# Designing a minibinder against an Aliarcobacter helix-turn-helix regulator

The target was a helix-turn-helix transcriptional regulator from Aliarcobacter.

Target sequence: MVLNKDQEQLLKIKDIQKILPICTSKIYSLIAKNKFPKPIKIGRSSFWQLKTINDYMKEQENLNQVKGEI

Starting binder: SERGFRAFMRSNEGMDFFALAVKDPSYADDYFENMDDEMRNASPRTRRDYLAFKEGFIEFISELEAEGLEGRSLAEKRRQFFRLLMRALRRAQ

The predicted pose of the binder on its target:
């Protein structure tokens, strides 16, 4: 499983996909709909903090528990 | 295949991505960096179609960033994108 040693660690989309098996096109669709965290932009490159992705996953888990399993 | 990428760009997900890339072209950079990795092991035909798709998209982004489409609606920009896409796909044949 993912090692959470540095919550400020910056991730690229490929790193996110190792944690969340969501295809690239879906991730960008969700960003466009404000349903996935927007990245930190450094020049033309996009990054996410590991904390941001972990928080997103925790929120999705909570939503699934409120609405039932899976 | 060329129909796969055309179909994607006509889908709701493709339209969302297109709108995002028009608003901030750096999202196209990220998308293609990741897709390059995914296409590394694709069939030669799929890779050829992908590279043509990427070429057409990059050409569109270059036109957009040079303000060649200033004042055009999102729908008009999408139509220009499909013109460039189809041209790139035909060149790859």
């Amino acid at each position: 499983m993912v090692l959470n040693k540095d919550q400020e660690q910056l991730l690229k989309i490929k790193d996110i996909q190792k944690i969340l098996p969501i295809c690239t096109s879906k991730i960008y669709s969700l960003i466009a709909k404000n349903k996935f965290p927007k990245p930190i932009k450094i020049g033309r490159s996009s990054f996410w903090q590991l904390k941001t992705i972990n928080d997103y996953m925790k929120e999705q888990e909570n939503l699934n528990q409120v609405k039932g399993e899976i | 295949s060329e129909r796969g990428f055309r179909a994607f760009m006509r889908s709701n997900e493709g339209m969302d991505f297109f709108a995002l890339a028009v608003k901030d072209p750096s999202y196209a950079d990220d998308y293609f960096e990741n897709m390059d990795d995914e296409m590394r092991n694709a069939s030669p035909r799929t890779r050829r179609d992908y590279l043509a798709f990427k070429e057409g998209f990059i050409e569109f982004i270059s036109e957009l960033e040079a303000e060649g489409l200033e004042g055009r609606s999102l729908a008009e920009k999408r139509r220009q994108f499909f013109r460039l896409l189809m041209r790139a796909l035909r060149r790859a044949q």

All structures and binding outcomes here are computed predictions, not measurements.

## The surface around target S25 and Y28

The first mutant, L20V/Y31F/R47Y, was predicted to bind worse than the starting design, which remained the current lead. Binder L20 had rested against target Y28, and binder Y31 against target T24, S25 and Y28, while binder R47 had no steady partner. The mutant could not be placed reliably on the target. A shorter valine may have fallen short of the target's ring, but no single mutation could be blamed.

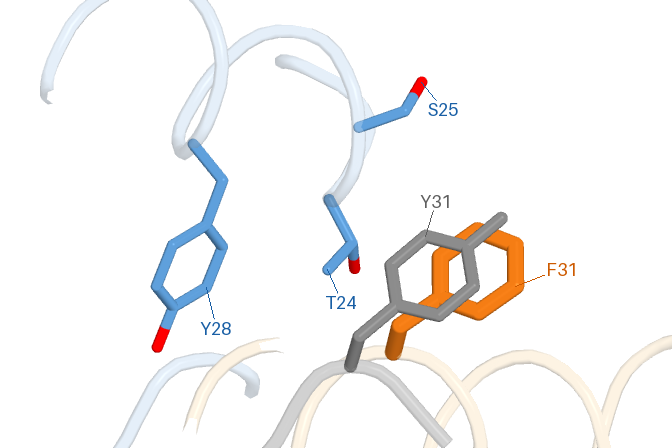
Y31F beside target T24, S25 and Y28, with the old side chain in gray, the new one in orange and target residues in blue. Dashes in these pictures mark polar contacts in a single prediction; some don't hold up in repeat predictions, and the text doesn't count them.

L20T/E65V was also expected to be a weaker binder and was dropped. It put a small polar residue where leucine had met target Y28, and removed the binder glutamate that had formed a salt bridge with target R44. Either could have been costly, but the modelled complex was too uncertain to show the new contacts.

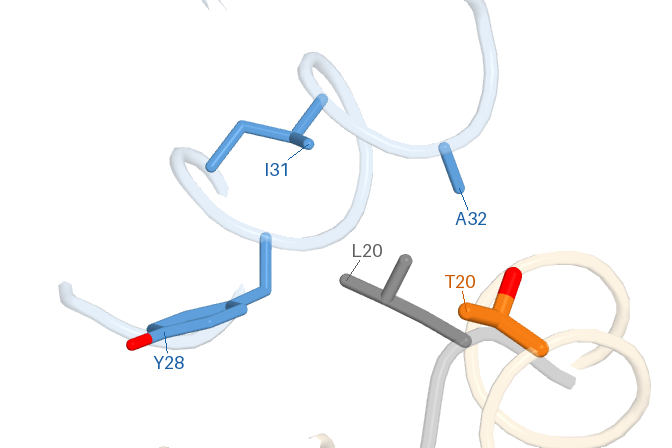
L20T with target Y28, I31 and A32.

S26W/Y31T was predicted to bind worse than the current lead. Binder S26 had hydrogen-bonded to target K41 and touched target R44, and tryptophan replaced its small hydroxyl group with a bulky ring system. Threonine at binder position 31 gave up the ring that had covered target T24, S25 and Y28. No dependable pose emerged, so crowding at one site and lost packing at the other remained guesses.

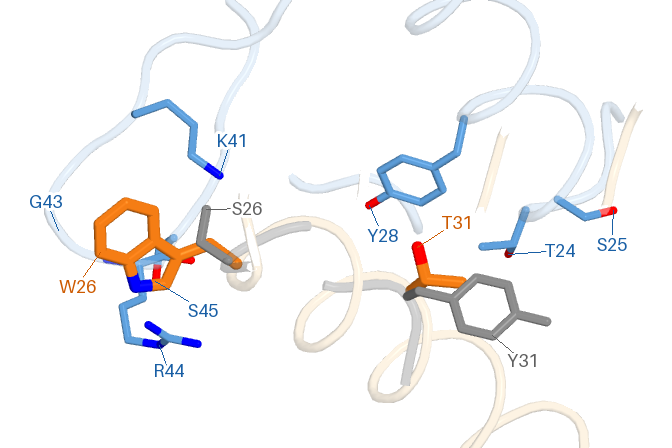
S26W/Y31T laid onto the earlier design's pose, with target T24, S25, Y28, K41, G43, R44 and S45.

With Y27F/Y31F, predicted binding stayed about the same, and the current lead was kept. Binder F27 still lay against target Y28 and P39, though no longer against target I31, and binder F31 still covered target T24, S25 and Y28. Phenylalanine is tyrosine without the hydroxyl, so the rings appeared to do most of the work.

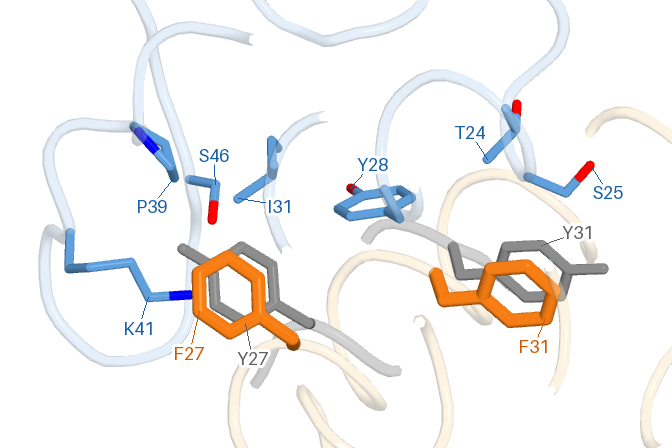
Y27F/Y31F with target T24, S25, Y28, I31, P39, K41 and S46.

## Polar contacts and the rim of the interface

The mutant D16L/F17L/D30Y was expected to be a weaker binder. Binder D16 had made a hydrogen bond to target S29 and a salt bridge to target K33, neither of which a leucine side chain can form. Binder D30 had hydrogen-bonded to target S46, including its backbone, whereas binder F17 had only grazed target Y28. Losing polar contacts was a plausible cause, although the mutant had no trustworthy pose to confirm it.

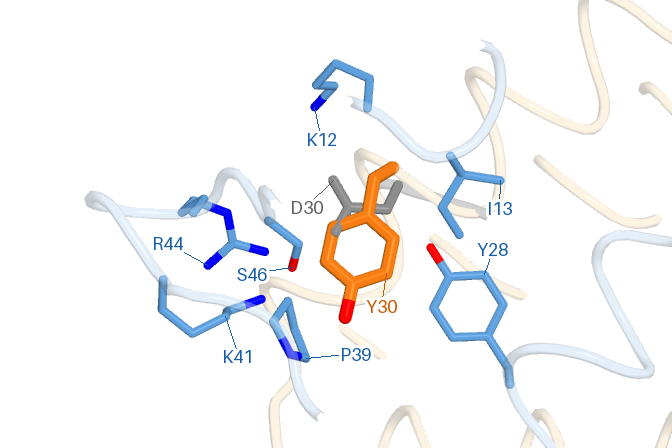
D30Y laid onto the earlier design's pose, with target K12, I13, Y28, P39, K41, R44 and S46.

R10A was predicted to bind about as well as the current lead and was not adopted. Neither arginine nor alanine at this position in the binder's first helix made steady contact with the target. Binder D30 stopped packing against target S46, with no evident cost.

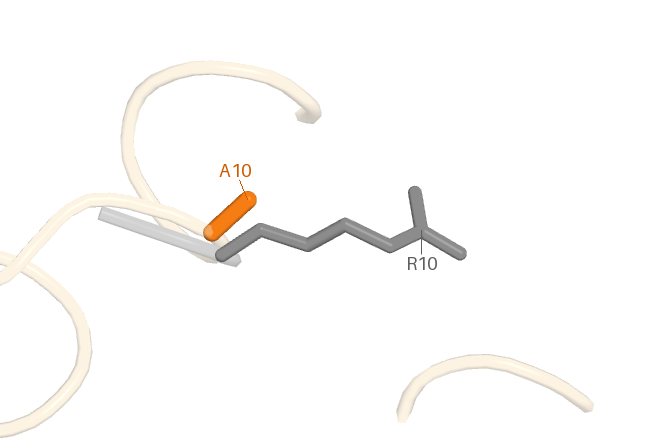
R10A, with no target residue close enough to be drawn.

F17L/D37S was predicted to bind better and became the current lead. Leucine at binder position 17 only brushed target Y28, as phenylalanine had. Serine at binder position 37 gave up a salt bridge to target K14 and scarcely reached that lysine. Elsewhere, binder D16 gained packing against target A32, and binder D30 against target S45. The smaller side chains may have let the helices settle differently, outweighing a salt bridge that water can often replace cheaply.

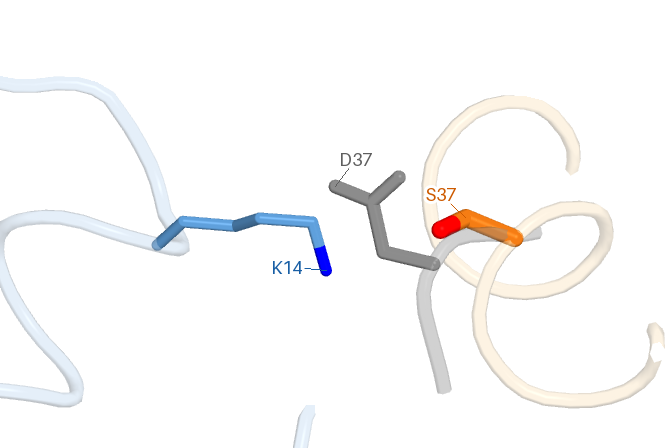
D37S with target K14.

## The middle of the interface, around target T24 and Y28

L17F/Y31F/S37D was expected to be a weaker binder than the new lead. The two reversions restored the salt bridge to target K14 and set binder F17 against target Y28, while binder D16 lost its contact with target A32. Binder F31 kept its packing but lacked the hydrogen bond that tyrosine made to target S25 in the current lead; binder E13 bonded to that serine instead. Since Y31F had been tolerated earlier, the reversions were the likelier cause.

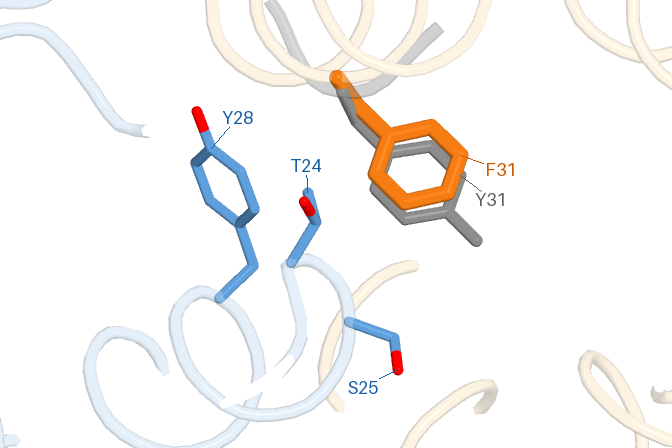
Y31F with target T24, S25 and Y28.

F8Y/D29S/M35Y was predicted to bind far worse. In the current lead, binder F8 leaned on target S25, binder M35 touched target T24, and binder D29 paired with target R44. The mutant enlarged both packing residues and removed the charge, and no convincing complex was found. Crowding and the missing salt bridge could each have contributed.

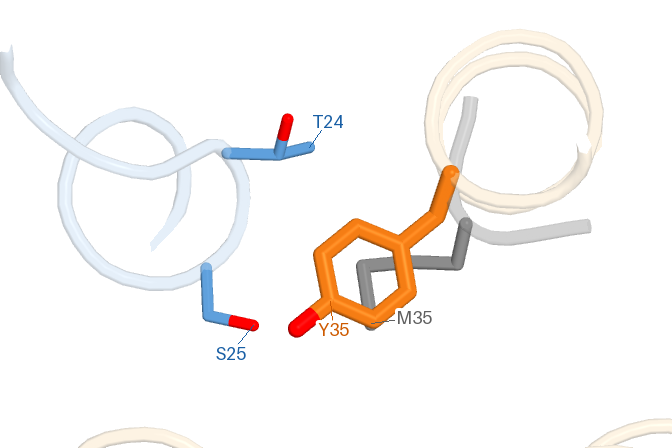
M35Y with target T24 and S25.

The pair R10A/N34G was expected to give a weaker binder and was set aside. Binder position 10 again had no steady partner. Binder N34 had packed against target I13, whereas glycine only skimmed target I13 and T24. One helical turn away, binder D30 lost its packing against target S45 and S46 and its hydrogen bond to the latter's backbone. Because R10A alone had made little difference, the glycine probably unsettled this stretch of helix 3.

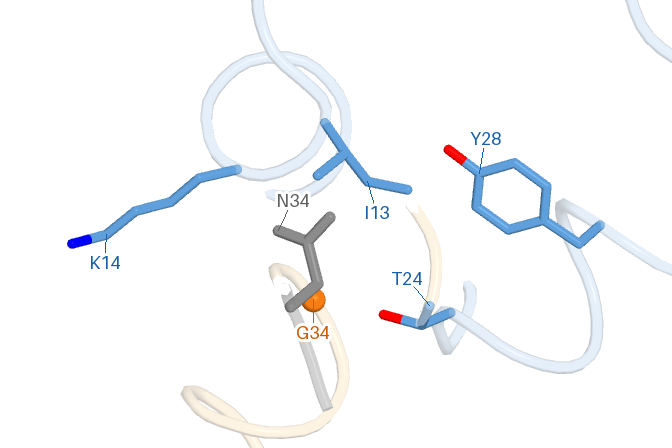
N34G with target I13, K14, T24 and Y28.

L20I/Y31F was predicted to bind far worse than the current lead. Binder L20 had nestled among target Y28, I31 and A32, and binder Y31 had hydrogen-bonded to target S25; the mutant could not be positioned with confidence. Isoleucine, like the valine and threonine tried before, branches next to the backbone, which changes its shape and suits a helix less well. That pattern suggested a preference for leucine, although binder position 20 was never mutated alone.

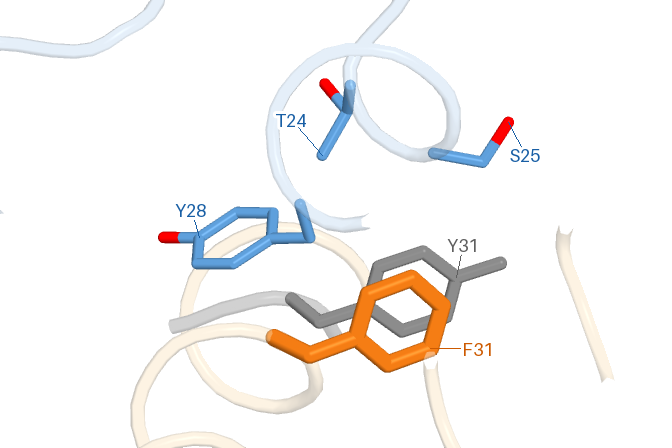
Y31F beside target T24, S25 and Y28.

## The flanks at target K33 and K41

N12E/D30G/G56A was expected to be a stronger binder, and all three mutations were carried forward. Binder N12 had lacked a steady partner, but the longer, negatively charged glutamate formed a salt bridge with target K33. Glycine at binder position 30 surrendered hydrogen bonds to target S46 and a salt bridge to target K41. That lysine instead paired with binder D24 and lay against binder Y27, and binder Y31 gained a backbone hydrogen bond with target Y28. Binder position 56 stayed out of contact.

There were other losses: binder E13's salt bridge to target K26, binder L20's packing against target Y28, and binder S26's against target R44. The interface seemed to have shifted into a better overall fit, but the credit could not be divided among the mutations.

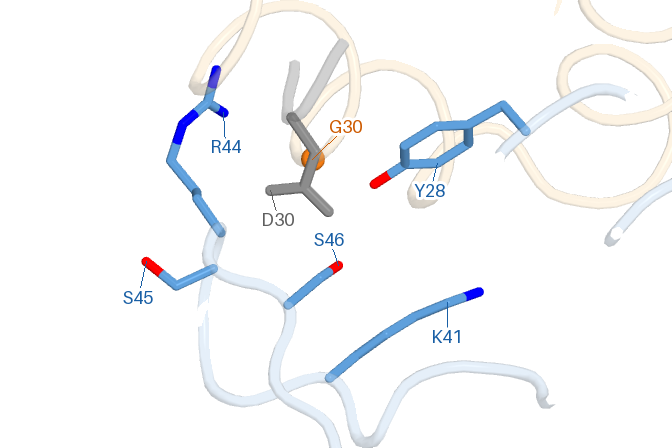
D30G with target Y28, K41, R44, S45 and S46.

A21V/F82M was predicted to bind better still and took over as the current lead. Neither binder position, in helix 2 or helix 5, steadily touched the target before or after. The only new contact was a hydrogen bond from binder E38 to target Q17. Repacking within the binder was possible, but the contacts did not really explain the result.

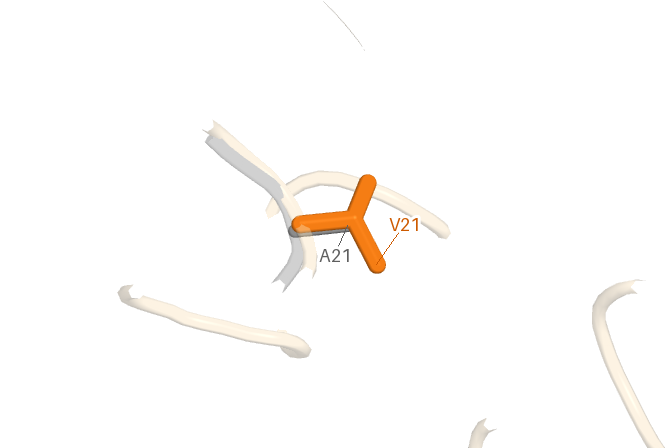
A21V, with no target residue near enough to be drawn.

E13M/D24R/M35A was expected to be a far weaker binder. Methionine at binder position 13 kept contact with target K26 and S29 and added target S25. Arginine at binder position 24, however, replaced the salt bridge to target K41 with a like charge, and binder A35 no longer reached target T24. Binder Y27 also lost its packing against target K41, and binder E33 its bridge to target K12. Renewed contact between binder L20 and target Y28 apparently could not offset these losses.

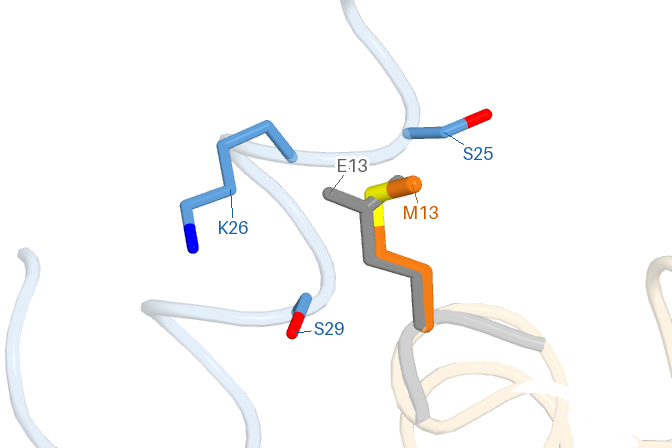
E13M with target S25, K26 and S29.

## Along the binder's contact helices

N34G on its own was predicted to bind better and became the current lead. As before, glycine gave up asparagine's packing against target I13 and barely reached target I13 and T24, but now binder S37 settled against target K14. The earlier mutant carrying this glycine had lost contacts made by binder D30. With that aspartate already gone, those contacts were no longer at stake, and the smaller residue may have let helix 3 sit closer. The mutation's value seemed to depend on its neighbors.

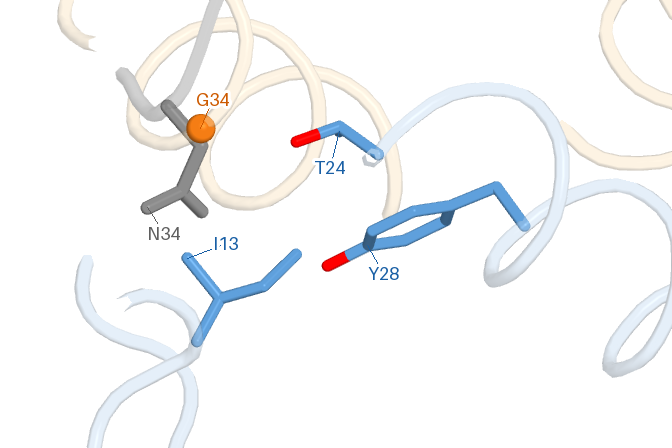
N34G with target I13, T24 and Y28.

D16T/E33F was predicted to bind far worse. It removed the carboxylate of binder D16, which had engaged target S29 and K33, and that of binder E33, which had paired with target K12. Neither threonine nor phenylalanine can balance a lysine's charge. This was a likely explanation, though the mutant yielded no reliable pose.

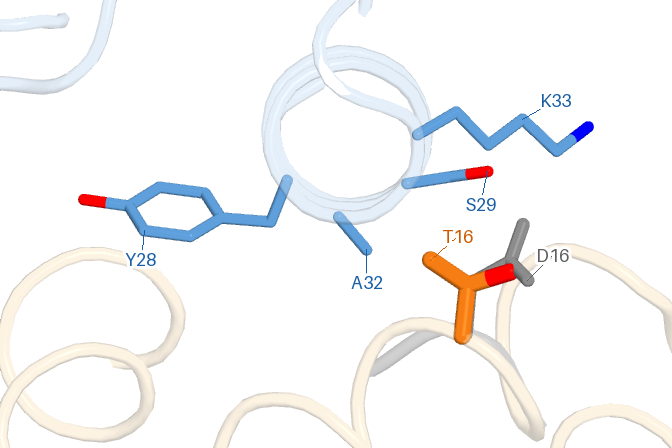
D16T laid onto the earlier design's pose, with target Y28, S29, A32 and K33.

F5A/Y31F was expected to be neither a stronger nor a weaker binder, and the current lead stood. Binder position 5 had no steady target contact with either residue. Binder F31 preserved the packing against target T24, S25 and Y28 but lost the hydrogen bond to the serine. Binder E13 gained a hydrogen bond and packing there, perhaps compensating.

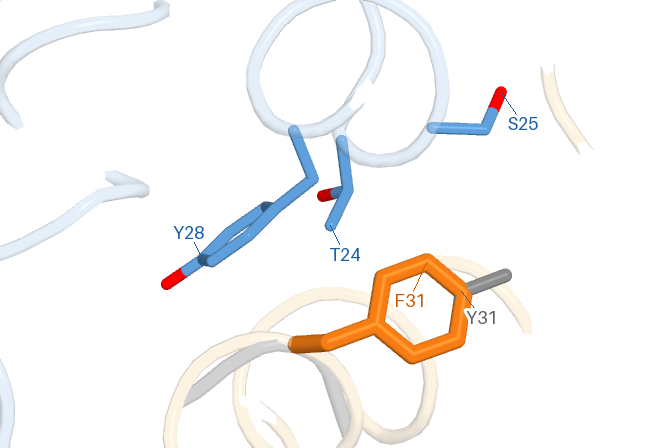
Y31F alongside target T24, S25 and Y28.

## The whole interface

The best design carried N12E/F17L/A21V/D30G/N34G/D37S/G56A/F82M. It was predicted to bind far better than the starting design, and its interface was modelled with confidence.

Final binder: SERGFRAFMRSEEGMDLFALVVKDPSYADGYFEGMDSEMRNASPRTRRDYLAFKEAFIEFISELEAEGLEGRSLAEKRRQFMRLLMRALRRAQ

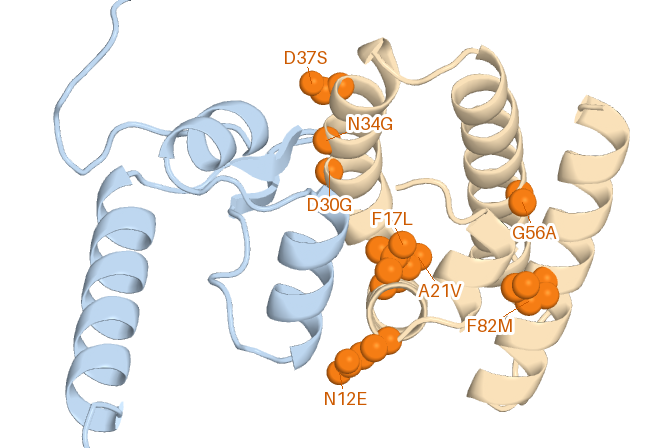
The whole final complex, with the target in pale blue, the binder in pale orange and the side chains that differ from the start as orange spheres.

At the center, the predictions favored aromatic rings at binder positions 27 and 31, the first against target Y28 and P39 and the second across target T24, S25 and Y28. Tyrosine or phenylalanine could serve at either. Beside them, the best design kept binder L20 against target I31 and A32, binder M35 against target T24, and binder F8 against target S25.

Around this patch, the predictions favored acidic side chains facing the target's positive charges: binder E12 and D16 for target K33, binder D24 for target K41, binder D29 for target R44, and binder E33 for target K12. Hydrogen bonds ran from binder S26 to target K41 and from binder E38 to target Q17 and T24. Small residues were favored at binder positions 30, 34 and 37, even at the price of salt bridges, though glycine at 34 helped only in a design that already had glycine at 30.

The changes to avoid, judging from mutants that each carried several, were β-branched residues at binder position 20, loss of the ring at 31, bulky aromatics at 26, 30 or 35, and removal or reversal of the negative charges at 16, 24, 29 and 33.